The starting design was a 126-residue nanobody whose three CDRs lay across a helix, strands and loops of its target, a ribosomal protein/NADH dehydrogenase domain-containing protein from Pucciniomycotina.

The nanobody: QVQLVESGGGLVQAGGSLRLSCAASGRTIRHYAVGWFRQAPGKEREIVGAILFDGKTTYYADSVRGRVTISRDYAQNTVYLQMNSLKPEDTAVYYCAAASGFYPGESDPEKEMDYWGQGTQVTVSS

The target: MASILRSQLPKSVKEIRFQFDSSFKPMNDFIKQTYPKIKSSNPNLPILIRPLNSISEPRCFVRLENGVEKRLGLNLFKSHEEIESNLSNLIQSS

This is the structural model for those sequences.
């Protein structure tokens, strides 16, 4: 398994937020398939799931220590696996 | 810390093909998104496409959809832009860029790039 999301994430990761239209299937599947495992491995990490109406671009924010925030647009992903793989690689980038 | 160098540009007849390379040095860009951009004379630089953080998810602008393919070679620390069915309007300087965050939807993806190459000229003759 190449994804770091299913293990203890680096301490530098302080918060993850998802914002998406409730009809966006890849994110709904992510919540069912992936989120419980991320939370199990990172019980003290705030992970905010914000299903919103009228949002045209689903997105993810990763807040790091020192106030740094990385952003990931989710529009292009066709599956929850793509969300997981790209989020994992985003967190691993410097 | 990361240097990007494009290569493979040149003169090509309309209908032809070219493969551009974006070679990275200084550190691996394995976990970075890599975008290809182009700027034609007198126009603003525009995104052509991108290969995202997993090295598998791709995005292509509508103007080139179906004619270009982006791929990555991890061993060579290189990203490629394969362009087919080239048209005179594809004439531009092509740039690669790498980012730790990439938001190609409604946002300006050019502003999300951390590192830029110097560019390579592509000229498509009729």
């Amino acid at each position: 398994m190449a994804s770091i999301l299913r293990s203890q994430l680096p301490k530098s990761v302080k918060e993850i937020r998802f914002q998406f239209d409730s009809s966006f299937k890849p994110m709904n599947d992510f919540i069912k398939q992936t989120y419980p495992k991320i939370k199990s491995s990172n019980p003290n990490l705030p992970i905010l799931i914000r299903p919103l109406n009228s949002i045209s671009e689903p997105r993810c924010f990763v807040r790091l220590e020192n106030g740094v925030e990385k952003r990931l647009g989710l529009n292009l992903f066709k599956s929850h696996e793509e969300i997981e793989s790209n989020l994992s690689n985003l967190i691993q980038s410097s | 810390q990361v240097q990007l160098v494009e290569s493979g540009g040149g003169l090509v007849q309309a209908g032809g093909s070219l493969r551009l390379s974006c070679a990275a040095s200084g550190r691996t860009i394995r976990h970075y998104a890599v975008g290809w951009f182009r700027q034609a004379p007198g126009k603003e630089r525009e995104i052509v496409g991108a290969i995202l953080f997993d090295g598998k998810t791709t995005y292509y602008a509508d103007s080139v959809r179906g004619r270009v393919t982006i791929s990555r070679d991890y061993a060579q620390n290189t990203v490629y832009l394969q362009m087919n069915s080239l048209k005179p309007e594809d004439t531009a300087v092509y740039y690669c860029a790498a980012a730790s965050g990439f938001y190609p939807g409604e946002s300006d993806p050019e502003k999300e790039m951390d590192y830029w190459g110097q560019g390579t000229q592509v000229t498509v003759s009729s």

With each chain numbered sequentially, H31 and Y32 in CDR1 rested on the target helix near S93. CDR2 set F53 against target L72, N89 and L90, while CDR3 reached target R59 and R71. All structures and outcomes here were computed, and none was tested experimentally.

The first step combined L52G in CDR2 with G105P in CDR3. Binder L52 had leaned on target F77, while G105 grazed target E57 and N75. The modelled interaction got much weaker, leaving no reliable pose. Glycine may have sacrificed hydrophobic packing, or proline may have distorted the loop.

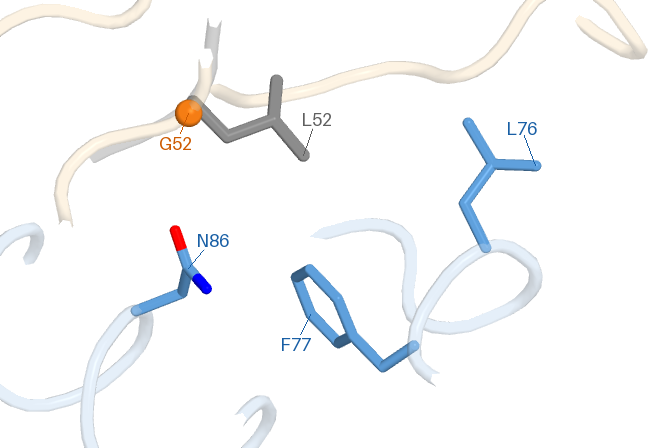
L52G, with the old side chain gray, the new residue orange, and target L76, F77 and N86 blue. Only one of the repeated predictions is pictured each time, with dashes for its possible hydrogen bonds; the discussion ignores those that don't recur across predictions.

Next came Y32T and P104L, at residues lying against target S93 and L76, respectively. The pair was predicted to improve binding greatly and became the running best. Both new residues made only faint contact, but binder F102 gained backbone pairing with target R71, and the G105 backbone hydrogen-bonded to target E57. Perhaps removing proline let CDR3 settle along the strand, though neither change was tested alone.

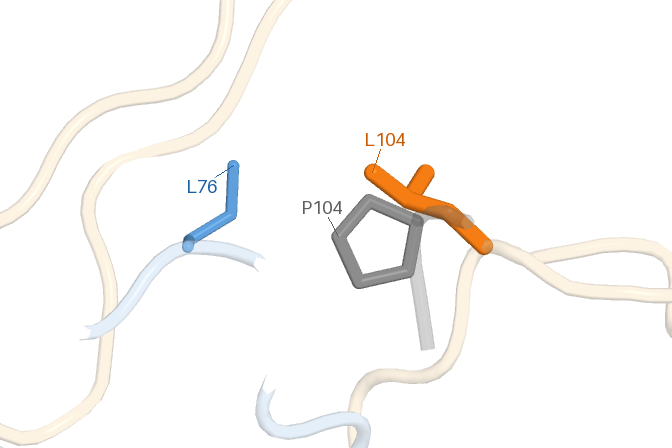
P104L beside target L76.

R27K altered a CDR1 residue brushing target S94, and E112D shortened CDR3's salt-bridge partner for target R71. These were predicted to be harmless but no help, so they were not kept. The aspartate still bridged to R71, suggesting that charge mattered more than length.

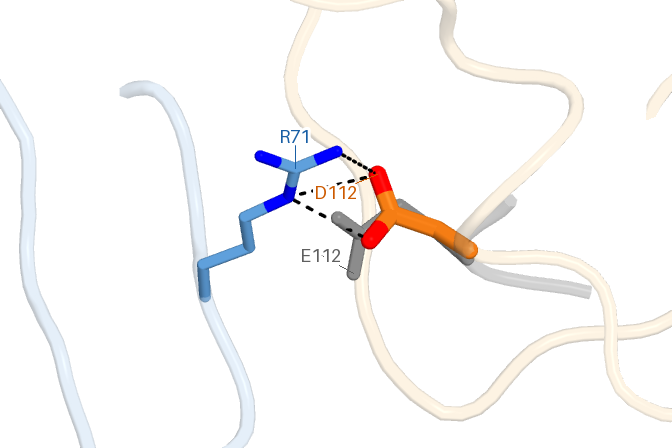
E112D beside target R71.

F53V replaced the ring nestled among target L72, N86, N89 and L90, while D114N changed a CDR3 residue without a regular partner. This step was predicted to be severely damaging. The nanobody could not be placed with confidence, possibly because valine was too small to cover the leucines.

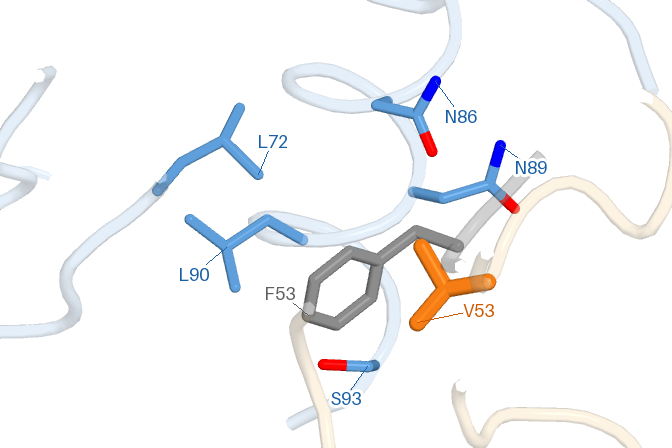
F53V with target L72, N86, N89 and L90.

H31Y, T57S, G101P and D114L came together. H31 had hydrogen-bonded to target N89, T57 rested on target F77, G101 skimmed target R71 and L90, and D114 had no lasting contact. Predicted binding fell sharply. With no dependable pose, the cause could not be traced to any one change.

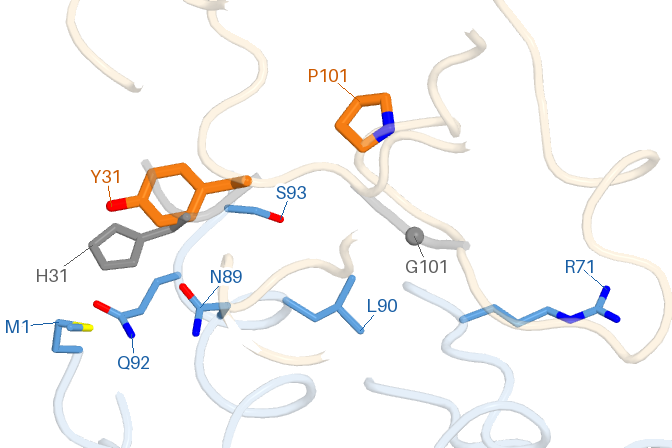
H31Y and G101P with target R71, N89, L90, Q92 and S93.

The next step made D54E, T57I, F102L and E112G. These positions had supplied, in order, hydrogen bonds to target N86, packing on F77, backbone pairing with R71 and G73, and the R71 salt bridge. The set was predicted to be very harmful, and no clear pose emerged. Losing the negative charge was one of several plausible causes.

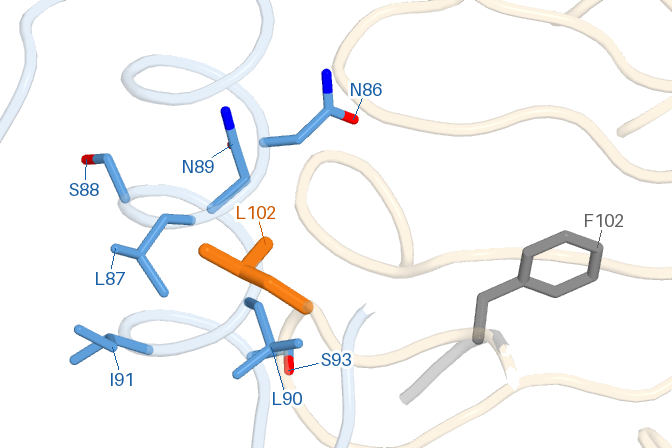
F102L, overlaid on the earlier pose, with target N86, N89, L90 and S93.

F53Y added a hydroxyl to the ring on the target's leucines, and F102V changed the residue paired with the target strand. The modelled interaction became far weaker, and its geometry uncertain. A hydroxyl might have been costly to bury, or valine might have reshaped CDR3.

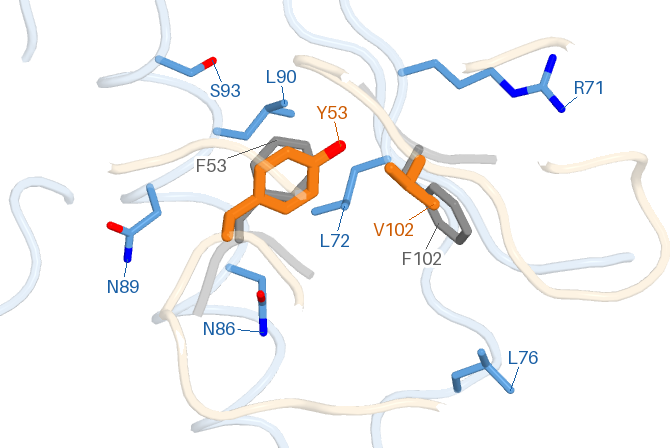
F53Y and F102V with target R71, L72, N89 and L90.

D54E returned with S107H in CDR3, where the old residues had hydrogen-bonded to target N86 and R71, respectively. Together they were predicted to impair binding badly. There was no trustworthy pose to inspect, but larger side chains may have fitted these polar contacts poorly.

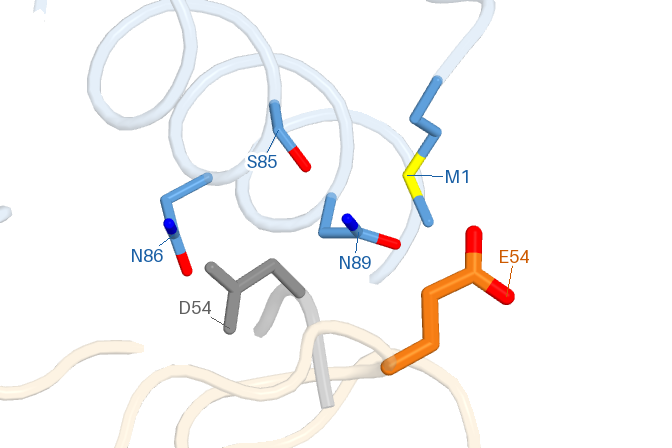
D54E with target S85, N86 and N89.

R30K changed a CDR1 residue touching target M1, while F53T replaced the ring over target L72 and L90. The predicted damage was heavy, with no settled placement. Small, polar threonine was probably a poor match for the leucines.

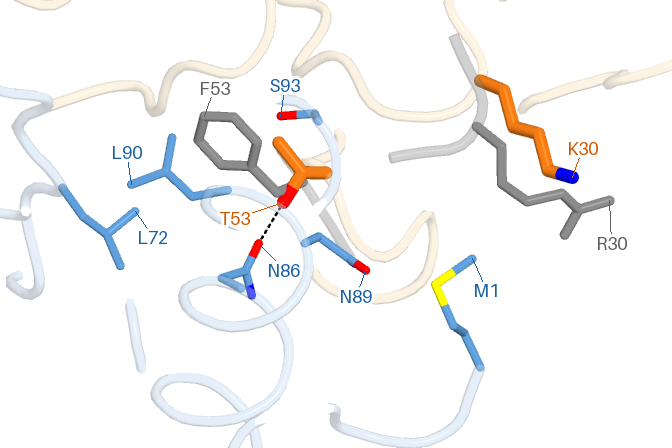
F53T and R30K with target M1, L72, N89 and L90.

T32G removed a side chain that just reached target S93, and F102Q altered the backbone partner of target R71 and G73. The modelled interaction weakened greatly, and the pose was unresolved. Glutamine could make the same backbone bonds, so perhaps the ring had supported the loop, or glycine loosened CDR1.

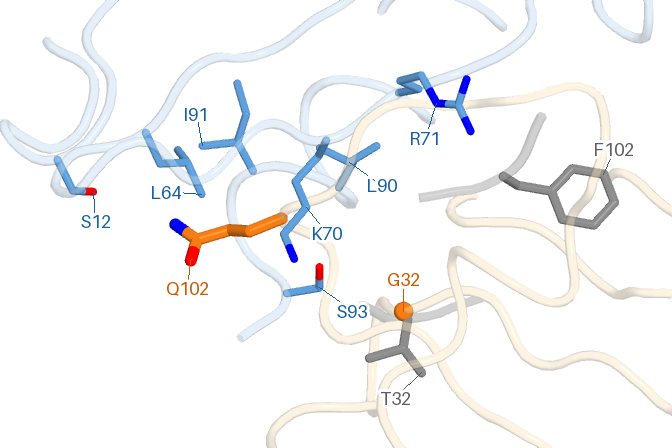
F102Q and T32G, overlaid on the earlier pose, with target K70, R71, L90 and S93.

Then came R30S, T32Y, A99G and D108G. R30 had touched target M1 and T32 grazed target S93, while the CDR3 pair had no steady partners. This combination was predicted to be advantageous and became the running best. The restored Y32 lay against S93 and hydrogen-bonded to its backbone, S30 brushed target N89, and binder L104 settled onto target L76. Tyrosine's reach may have helped, as might a more flexible CDR3.

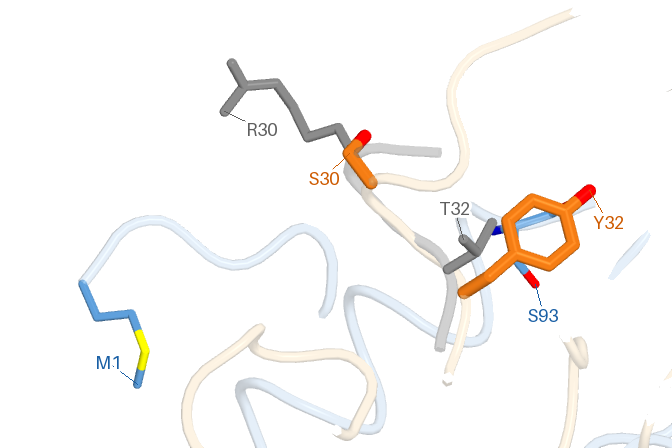
T32Y and R30S with target M1 and S93.

F53L and T57Y changed CDR2's contacts with the target's L72–L90 patch and F77, respectively. They were predicted to be highly damaging and gave no convincing pose. Leucine may have lacked the ring's broad face, or tyrosine may have crowded the interface.

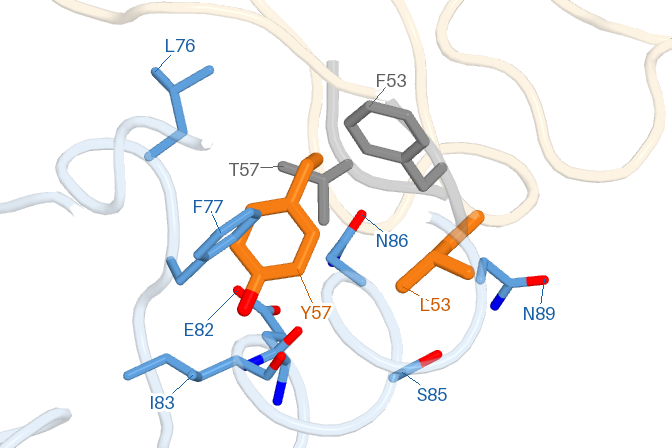
F53L and T57Y, overlaid on the earlier pose, with target L76, F77, E82 and N86.

D54E, at the partner of target N86, was then paired with Y103W. In CDR3, Y103 had lain across target E57, R59, R71 and G73, hydrogen-bonding to R59. The modelled interaction got weaker. E54 kept only the backbone hydrogen bond to N86, and W103 retained most packing but lost the R59 bond. Extra bulk apparently did not make up for those polar contacts.

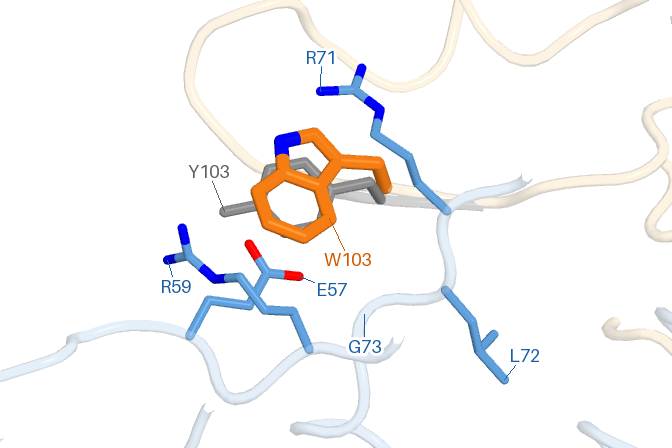
Y103W with target E57, R59, R71 and G73.

D54G removed the side chain bonded to target N86, and F102V again changed the residue beside target R71 and G73. Expected binding dropped steeply, without a credible pose. Either change could have disturbed the shape of its loop.

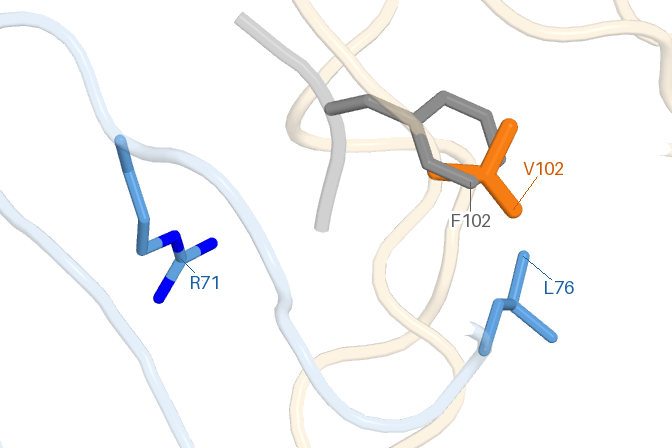
F102V with target R71 and L76.

F53P replaced the ring on the target's leucines, and D114E lengthened an acid that had no steady contact. The pair was predicted to impair binding greatly. E114 gained a salt bridge to target K70, but P53 touched only target N89. The lost hydrophobic packing and backbone bond to target N86 probably outweighed that gain.

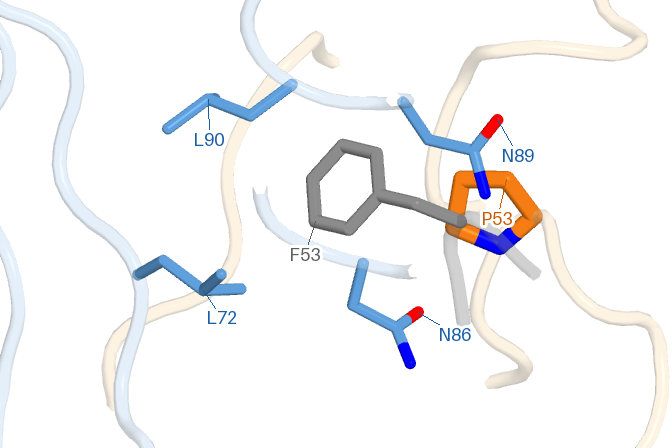
F53P with target L72, N86, N89 and L90.

T57G and Y103Q trimmed the residues resting on target F77 and around target R59, respectively. This was predicted to be very harmful. The pose shifted, G57 had no regular contact, and Q103 held only target R71, suggesting that the old side chains had helped position the nanobody.

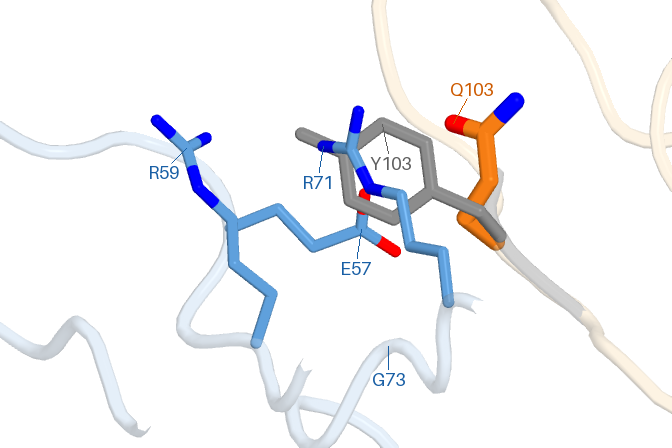
Y103Q with target E57, R59, R71 and G73.

D54A and T57N changed the CDR2 residues that hydrogen-bonded to target N86 and leaned on target F77, respectively. The modelled interaction got stronger, making this the running best. A54 merely grazed target N89, but N57 packed against target L76 and F77 and hydrogen-bonded to E82 and N86. Binder S100 gained bonds to target S93, while H31 let go of N89. Asparagine seemingly took over the hold on N86, which could explain why D54 was dispensable here.

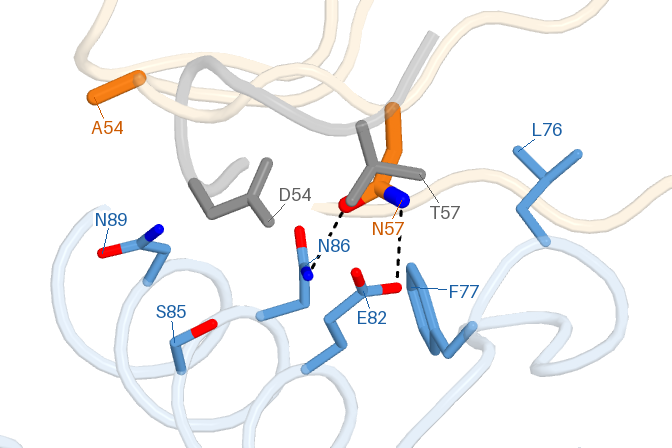
T57N and D54A with target L76, F77, E82, N86 and N89.

That design was the best overall, with a confidently modelled interface and far stronger predicted binding than the start. It carried R30S, D54A, T57N, A99G, P104L and D108G.

Its sequence: QVQLVESGGGLVQAGGSLRLSCAASGRTISHYAVGWFRQAPGKEREIVGAILFAGKNTYYADSVRGRVTISRDYAQNTVYLQMNSLKPEDTAVYYCAAGSGFYLGESGPEKEMDYWGQGTQVTVSS

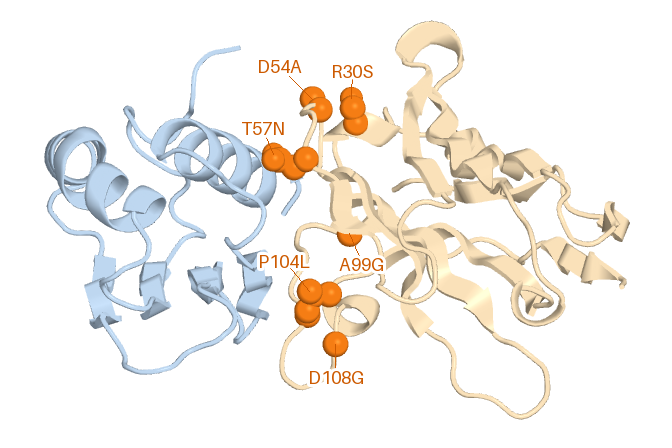
The final complex, with the target pale blue, the binder pale orange, and side chains differing from the start as orange spheres.

What did this target want? In CDR2, the predictions favored phenylalanine at 53 against target N89 and L90, with hydrophobic L52 and aromatic Y59 on the target's L76–F77 loop. They also favored a hydrogen-bonding partner for target N86, best supplied by N57 alongside a small A54.

In CDR3, they favored F102 pairing its backbone with the target strand, tyrosine at 103 over target R59, and leucine at 104 near target E57. Small, polar S100 bonded to target S93, while binder acids met target bases: E106 and E112 at R71, and D114 at K70. Either acid served at 112.

The predictions argued against replacing binder F53, F102 or Y103, even conservatively, and against stripping L52 or T57 to glycine. Every such step fared worse, although each carried other changes too, so these warnings remained inferences.